Q: The target is the Thioredoxin-like fold domain-containing protein from Bacteria, and the binder is a 73-residue minibinder.
Target sequence: MPRNPQFEGSVHAPEFPRDSVWLNTAKPISIRELEGKIVLLDFWTYCCINCLHVLPELKTLERKYREELVVLGVHSGKFTTEKETASIASAIDRYEIEHPVINDHDFQVWQSCGIRAWPSFTLNNPMGRIVGTHSGEGI
Starting binder: DDLDESDFRSPREYRNALRIRRKVRARRPLSYADQRAIAADVFATLVRRIDGPSDRELERRLARFLRRFDAAS

A model of the two together, with the target as the first chain:
Amino acid sequence: MPRNPQFEGSVHAPEFPRDSVWLNTAKPISIRELEGKIVLLDFWTYCCINCLHVLPELKTLERKYREELVVLGVHSGKFTTEKETASIASAIDRYEIEHPVINDHDFQVWQSCGIRAWPSFTLNNPMGRIVGTHSGEGI
Amino acid sequence: DDLDESDFRSPREYRNALRIRRKVRARRPLSYADQRAIAADVFATLVRRIDGPSDRELERRLARFLRRFDAAS
């Protein structure tokens, strides 16, 4: 799904799959309920050292913009063990992640956001439109 | 206020973040400029960490991002 951003209007972020498993949150999160906020999706897998190096930056940004920015982790597990919710929960505890995390074990969020590598992130504006995408390949 | 000045690159950025936080606490909407400033900081912070680009390359990527941000408004 890569596109030439210079010639496209922004794309509204797709909703997360309805049957997704979430961690660090009481309820599944919808893109619609996050309108009014800037939303950062962090695409990671816990075996990825470069992904882990992003986490301290996320904590700083969450502190700087606690009420203006929502950070959601999208755990798109590289290896079979990393796709297990219990393994992700252990990693969340180990790295003291406080933001919600979705288990993207089948790469649905990854695919819908055009992600190609770890680490990556997407940014949505307060209207829910995707305004920035960075895949670990420098785009 | 719970903002920490050491998280910001300049006193100006810190004061701007304080101004934005006061709006949110008063339940006032963020202006376009407020949104843009936050988004720029988030993008630059993460691209620096992930790719470690030169300052020139980061400025090019940030300009491209901000054009896309502006077009989405």
């Amino acid at each position: 799904m890569p596109r030439n951003p210079q010639f496209e209007g922004s794309v509204h972020a797709p909703e997360f799959p309805r049957d997704s498993v979430w961690l660090n949150t009481a309820k599944p999160i919808s893109i619609r309920e996050l309108e009014g906020k800037i939303v950062l999706l962090d695409f990671w897998t816990y075996c990825c050292i470069n992904c882990l190096h992003v986490l301290p930056e996320l904590k700083t940004l969450e502190r700087k913009y606690r009420e203006e920015l929502v950070v959601l982790g999208v755990h798109s597990g590289k290896f079979t063990t990393e796709k297990e919710t219990a393994s992700i929960a252990s990693a969340i505890d180990r790295y003291e992640i406080e933001h919600p995390v979705i288990n993207d074990h089948d790469f649905q969020v990854w695919q819908s956001c055009g992600i190609r590598a770890w680490p990556s992130f997407t940014l949505n504006n307060p209207m829910g439109r995707i305004v920035g995408t960075h895949s670990g390949e420098g785009i | 206020d719970d903002l920490d000045e050491s998280d910001f690159r300049s006193p100006r950025e810190y004061r701007n973040a304080l101004r934005i936080r006061r709006k949110v606490r008063a339940r006032r909407p963020l202006s376009y400029a407020d949104q843009r400033a936050i988004a720029a900081d988030v993008f630059a912070t993460l691209v620096r960490r992930i790719d470690g680009p030169s300052d020139r390359e980061l400025e090019r990527r940030l300009a491209r991002f901000l054009r896309r941000f502006d077009a989405a408004s």
No assay stands behind any of this: the structures, and every effect on binding, are a model's predictions. The first variant carries two substitutions in the binder's third helix, R61E and F69V. R61 only just reaches the target's H134, while F69 lies against the target's N125 and V131. What's the verdict on R61E plus F69V?

A: Neutral; predicted binding is unchanged, so the starting design remains the running best. E61 has no steady contact, and V69 keeps V131 but loses N125. The smaller side chain covers less, yet the model registers no net cost for the pair.

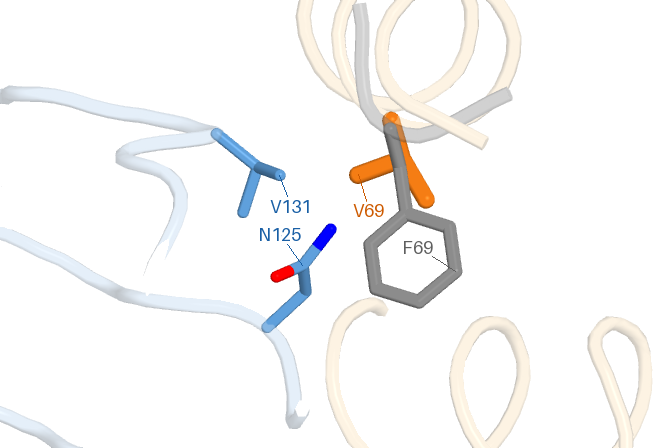
The F69V substitution, with the old side chain in gray, the new one in orange and the target's N125 and V131 in blue. Only one of the repeated predictions is pictured each time, with dashes for its possible hydrogen bonds; the text counts only contacts that most of the models share.

Q: Now F69L alone, at the same helix 3 position, where F69 touches the target's N125 and V131. Give a verdict on F69L: tighter, looser, or same binding?

A: Same, by prediction, and the running best stands. L69 still rests on V131 and, like valine, gives up N125. Both replacements are greasy, which suggests that V131 mainly asks for a hydrophobic neighbor here and that an aromatic ring is optional.

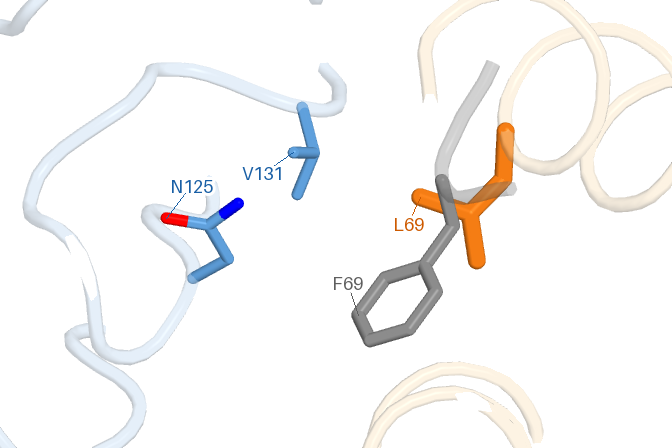
The F69L substitution beside the target's N125 and V131.

Q: R49 is in helix 2. Its side chain hydrogen-bonds to the backbone of the target's H53 and also touches H53 and E57. Does R49Q make this binder a weaker binder of the target?

A: No, predicted binding is unchanged, and R49 stays in the running best. Q49 loses the hydrogen bond but still lies against H53 and E57, and adds V54. Glutamine is polar but uncharged, so a positive charge doesn't seem essential at this spot.

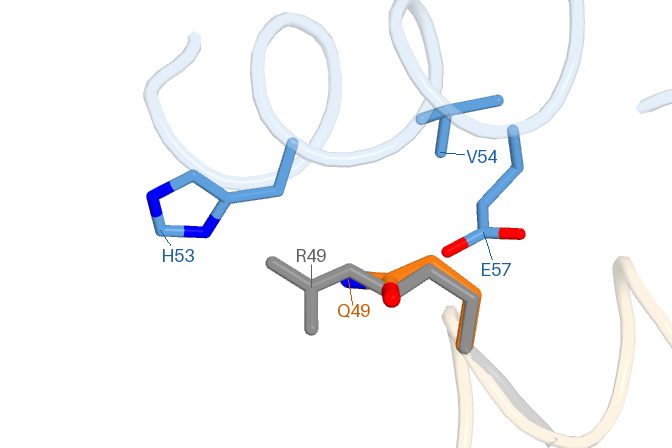
The R49Q substitution beside the target's H53, V54 and E57.

Q: V42, in the middle of helix 2, sits against the target's L61, Y65, L69 and L123. V42S puts a small polar side chain there. Could you be kind and say whether after V42S the binder attaches to the target better than before?

A: Yes, it is predicted to attach better, and V42S is carried forward as the new running best. That's surprising on contacts alone: S42 keeps L61 and L123 but loses Y65 and L69. Elsewhere, R49 gains a salt bridge with the target's E57, and F69 now reaches the target's I38. The contacts don't clearly explain the gain.

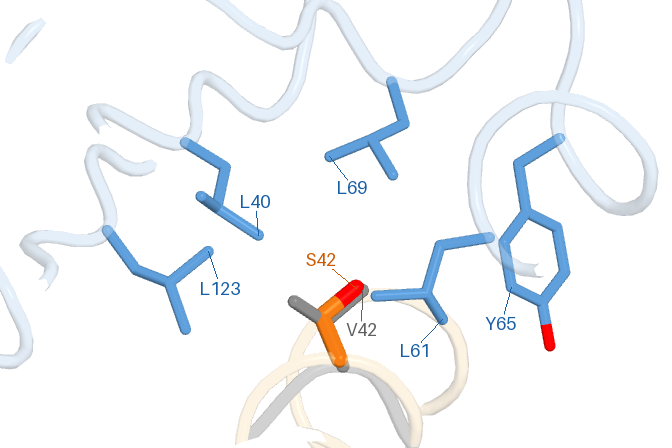
The V42S substitution beside the target's L40, L61, Y65, L69 and L123.

Q: With S42 in place, take two neighbors in helix 2. L46 sits among the target's L40, L58, L61 and F121; V47 touches the target's F121 and H134. Is the L46V, V47G variant a stronger binder than the running best?

A: No, it is predicted to be weaker, so both original residues stay. V46 holds on to F121 alone, and G47 has only a marginal contact with H134. The likely reason is lost hydrophobic cover, since valine is smaller than leucine and glycine has no side chain. The pair can't say which change matters more.

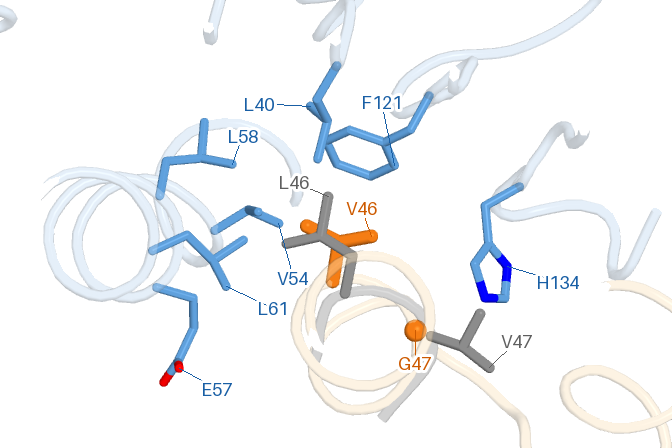
The L46V and V47G substitutions beside the target's L40, V54, E57, L58, L61, F121 and H134.

Q: T45, also in helix 2, touches the target's E57 and L61. What's the verdict on T45K?

A: Unfavorable, with weaker predicted binding; T45 stays. K45 still touches both E57 and L61, and its positive charge ought to suit E57. R21 also shifts its contacts, and L30 loses the target's E68. The contacts don't settle the cause, though a long charged chain may sit poorly against L61.

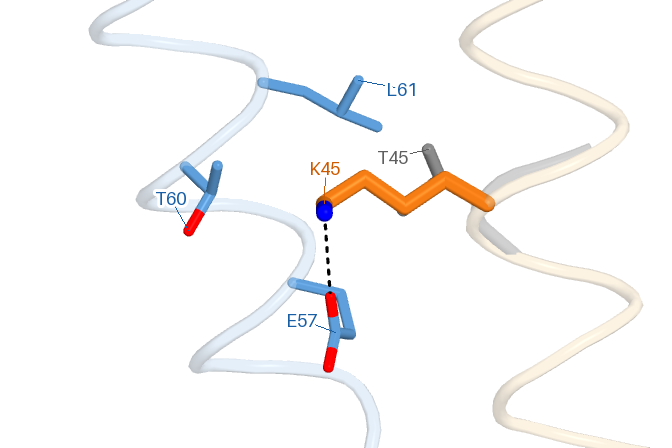
The T45K substitution beside the target's E57, T60 and L61.

Q: The next variant pairs F8H, in a loop where F8 lies against the target's K64, with A71D, in helix 3, where A71 has only a marginal contact with the target's E8. Give a verdict on F8H plus A71D: tighter, looser, or same binding?

A: Same, as far as the model can tell, and the running best is kept. H8 still covers K64, while D71 has no steady contact. Histidine is a ring too, which may be why it can stand in for phenylalanine beside K64.

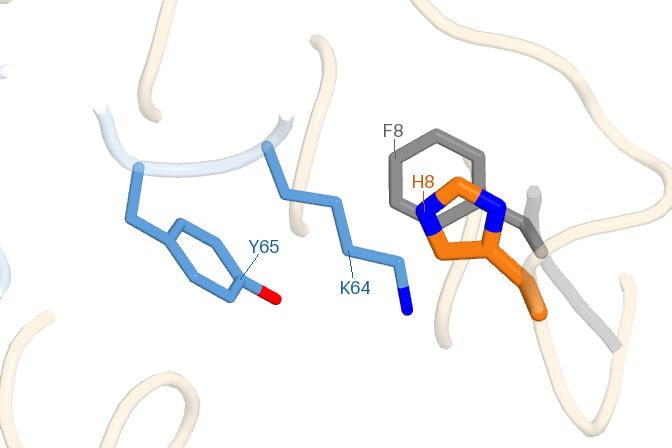
The F8H substitution beside the target's K64 and Y65.

Q: Here are two more together. V24, in helix 1, sits on the target's E67 and E68; F43, in helix 2, sits on the target's F121 and L123. Does V24K with F43W make this binder a weaker binder of the target?

A: Yes, much weaker by prediction, and neither substitution is kept. The model can't settle on how this variant docks, so there are no new contacts to trust. Lysine's charge should suit two glutamates, which makes the bulkier tryptophan a natural suspect, but nothing here separates the two.

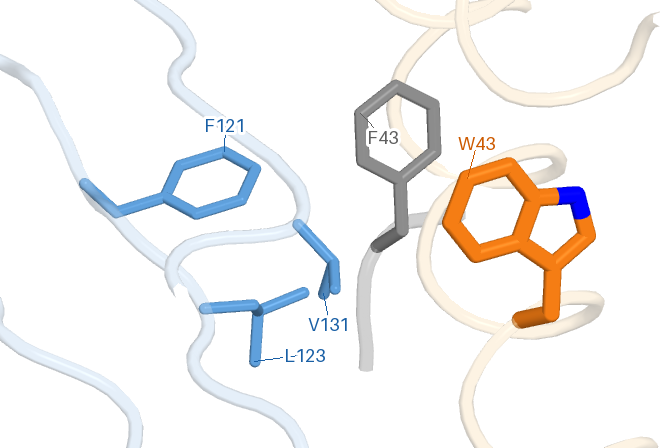
The F43W substitution, with the variant laid onto the earlier design's pose, beside the target's F121, L123 and V131.

Q: L30 is in a loop, where it rests on the target's E68. Could you be kind and say whether after L30V the binder attaches to the target better than before?

A: No, it is predicted to attach less well, so L30 stays. V30 has no steady contact with the target. Valine is shorter than leucine, and probably just falls short of E68.

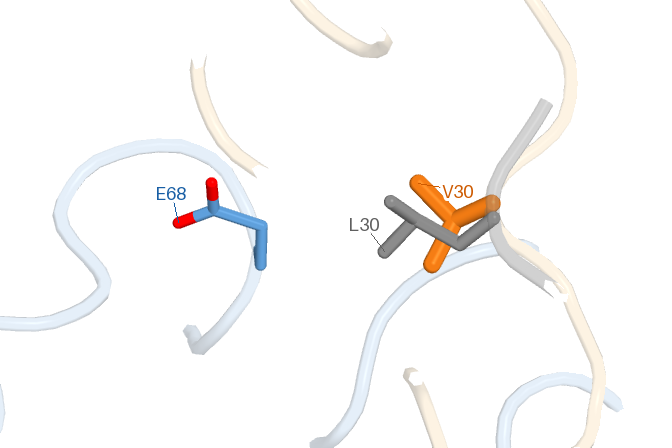
The L30V substitution beside the target's E68.

Q: Back to position 69 in helix 3. In the running best, F69 touches the target's I38, N125 and V131. Is the F69W variant a stronger binder than the running best?

A: No, the prediction puts them level, and F69 is retained. W69 keeps all three contacts and adds the target's N124 and P126. The larger ring covers more surface, but that extra cover doesn't appear to buy affinity in the model.

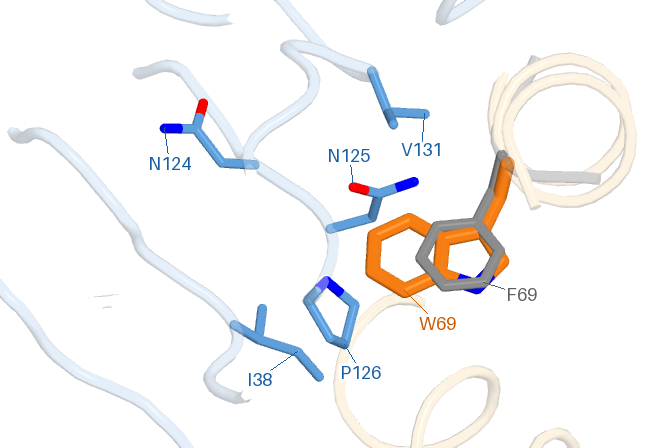
The F69W substitution beside the target's I38, N124, N125, P126 and V131.

Q: R49 now touches the target's H53, V54 and E57, with a salt bridge to E57. R49E reverses the charge. What's the verdict on R49E?

A: Neutral. Predicted binding is unchanged, and the running best keeps its arginine. E49 touches the same three residues, but its negative charge now sits near that of E57. Since that brings no visible penalty, charge at this position seems to carry little weight.

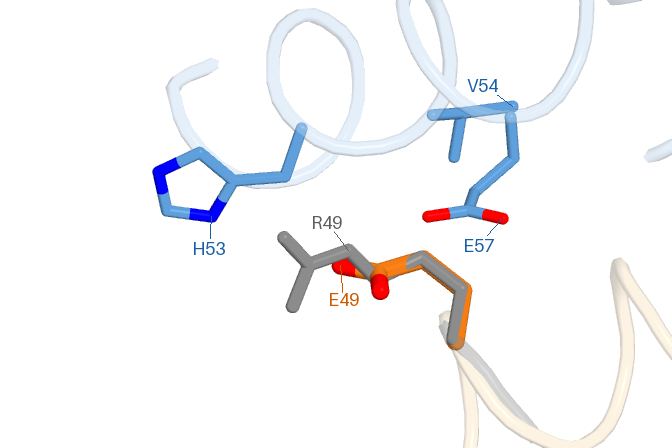
The R49E substitution beside the target's H53, V54 and E57.

Q: V24 returns, this time on its own. It is in helix 1, against the target's E67 and E68. Give a verdict on V24E: tighter, looser, or same binding?

A: Looser, according to the model, so V24 stays. E24 has no steady contact, the whole pose shifts, and D7 loses its salt bridge with the target's R63. A third negative charge beside two glutamates would be expected to repel.

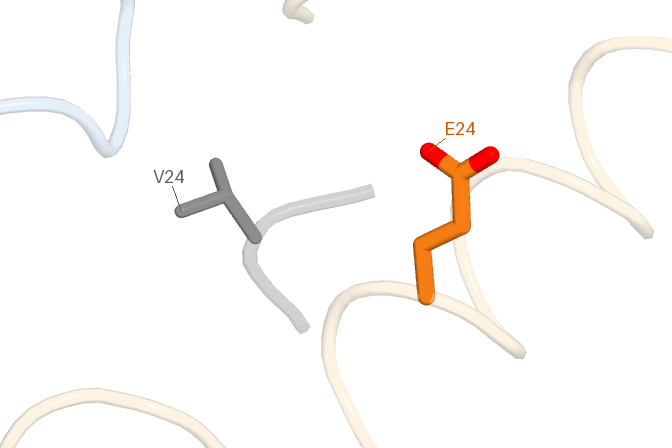
The V24E substitution, with the old binder laid onto the new pose and no target residue close enough to be drawn.

Q: The next variant joins R21Q in helix 1 to S42Y in helix 2. R21's side chain hydrogen-bonds to the backbone of the target's R63, despite the like charge of R66 nearby; S42 touches the target's L61 and L123. Does this pair make the binder a weaker binder of the target?

A: Yes, weaker by prediction, and the running best holds. Q21 hardly reaches E68. Y42 touches L40, F121 and L123, but F43 loses both F121 and L123. The bulky tyrosine may be displacing its neighbor, though the loss of R21 could matter as much.

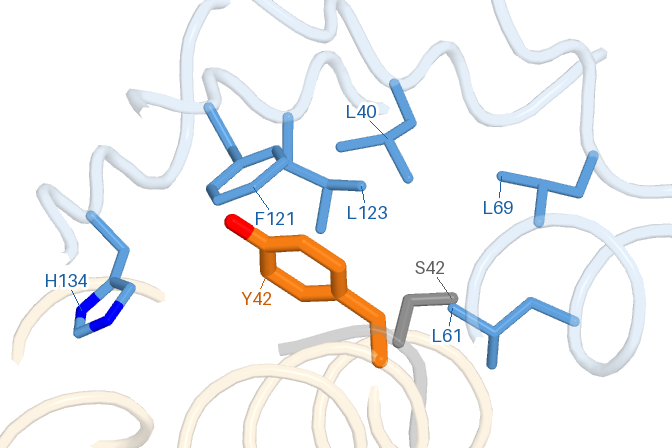
The S42Y substitution beside the target's L40, L61, L69, F121, L123 and H134.

Q: A39, in helix 2, touches the target's I38, and F69, in helix 3, touches I38, N125 and V131. Could you be kind and say whether after A39G and F69M the binder attaches to the target better than before?

A: No, it is predicted to attach far less well, and both residues stay. No reliable pose emerges, so the contacts can't explain it. Glycine tends to loosen a helix, which makes A39G a plausible culprit, but the two aren't tested apart.

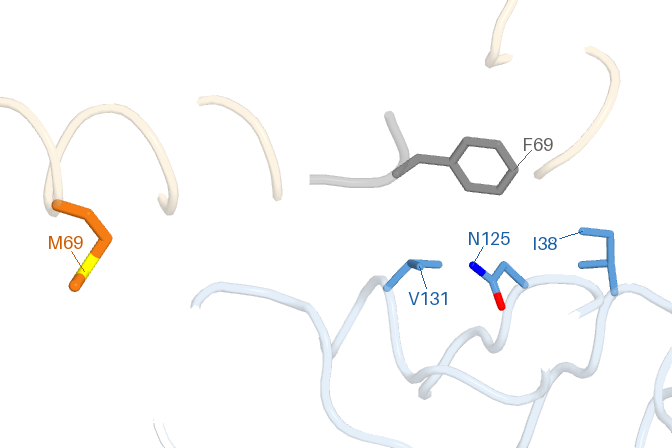
The F69M substitution, with the variant laid onto the earlier design's pose, beside the target's I38, N125 and V131.

Q: D1 opens the chain in a loop, only just within reach of the target's R66. Is the D1K variant a stronger binder than the running best?

A: No, it is predicted to be equivalent, so D1 remains. K1 places a positive charge near R66, which is also positive. The contact was marginal to begin with, which may be why the mismatch costs nothing visible.

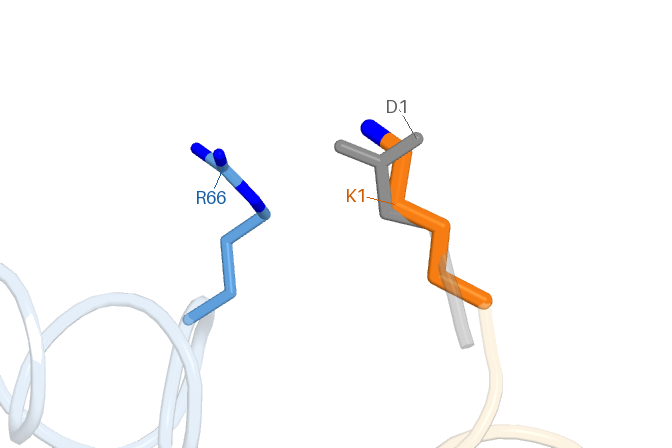
The D1K substitution beside the target's R66.

Q: D7, in a loop, touches the target's T60, forms a salt bridge with R63, and hydrogen-bonds to K64 through its own backbone. R49, in helix 2, touches H53, V54 and E57 and has its salt bridge with E57. What's the verdict on D7L plus R49S?

A: Neutral, with predicted binding unchanged; the running best is kept. L7 rests on R63 and retains the backbone bond to K64, but the salt bridge is gone. S49 has only marginal contacts. Neither salt bridge looks decisive, unless the two effects offset each other.

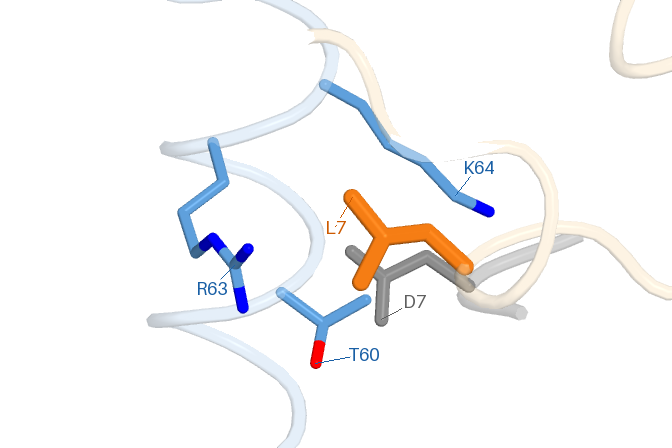
The D7L substitution beside the target's T60, R63 and K64.

Q: Now R21 by itself, in helix 1, with its side-chain hydrogen bond to the backbone of the target's R63 and R66 close by. Give a verdict on R21L: tighter, looser, or same binding?

A: Looser, and by a large margin in the prediction, so R21 stays. The model finds no dependable pose for the variant. Leucine can't form that hydrogen bond, which is the likeliest reason.

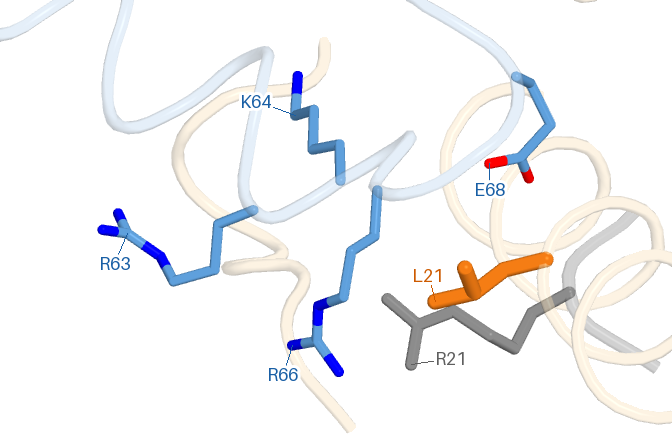
The R21L substitution, with the variant laid onto the earlier design's pose, beside the target's R63, K64, R66 and E68.

Q: Another pair: D7E, in the loop where D7 meets T60, R63 and K64 as before, and Q35F, at a helix 2 position where Q35 touches the target's P126. Does this pair make the binder a weaker binder of the target?

A: No, a stronger one, by prediction, and both substitutions are carried forward in the new running best. E7 repeats every contact of D7. F35 keeps P126 and adds the target's G36 and I38. The added hydrophobic cover from F35 is the likelier source, but the pair isn't separated.

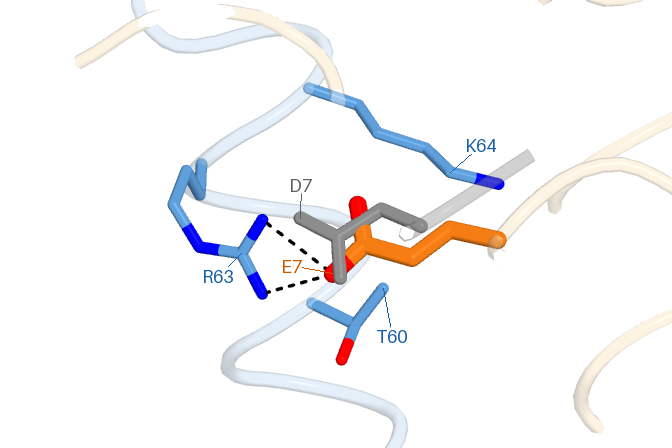
The D7E substitution beside the target's T60, R63 and K64.

Q: D51, in helix 2, hydrogen-bonds to the target's H134. Could you be kind and say whether after D51S the binder attaches to the target better than before?

A: No, about as before, the model says, so D51 stays. S51 makes the same hydrogen bond to H134. Serine is smaller and uncharged, so the bond seems to matter more than the charge.

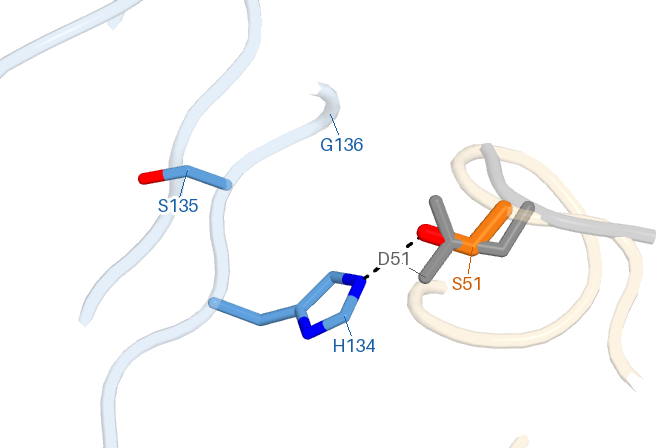
The D51S substitution beside the target's H134, S135 and G136.

Q: Which design is the overall best, and how does it compare with the start?

A: It is the starting design with V42S, D7E and Q35F, and its predicted binding is far better than the start's.
Final binder: DDLDESEFRSPREYRNALRIRRKVRARRPLSYADFRAIAADSFATLVRRIDGPSDRELERRLARFLRRFDAAS

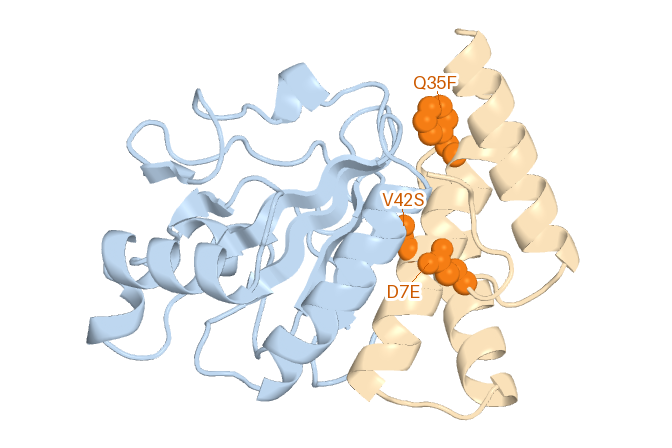
The whole final complex, with the target in pale blue, the binder in pale orange and the side chains that differ from the start as orange spheres.

Q: So what does this target want from a binder?

A: The predictions favor a greasy helix 2 laid over the target's hydrophobic patch. There F43, L46, V47 and I50 cover L40, V54, L58, L61, F121 and L123. Trimming L46 and V47 together is costly, so keep them full-sized. Phenylalanine at 35 probably helps by covering I38 and P126, though it arrived with D7E. Position 42 favors small, polar serine over valine; tyrosine did poorly there, but only alongside R21Q.

Around the edge, keep R21 for its hydrogen bond to the backbone of R63, and L30 for its reach to E68. Avoid an acid at 24, beside E67 and E68, and lysine at 45. Position 69 accepts valine, leucine, phenylalanine or tryptophan; methionine is unresolved, because it was tried only with A39G. Positions 1, 49 and 51 tolerate the changes tried, so they offer little leverage. The broad lesson is that extra contacts or charge pairs don't guarantee a predicted gain, while losing a well-placed hydrophobic side chain or the R21 hydrogen bond tends to hurt.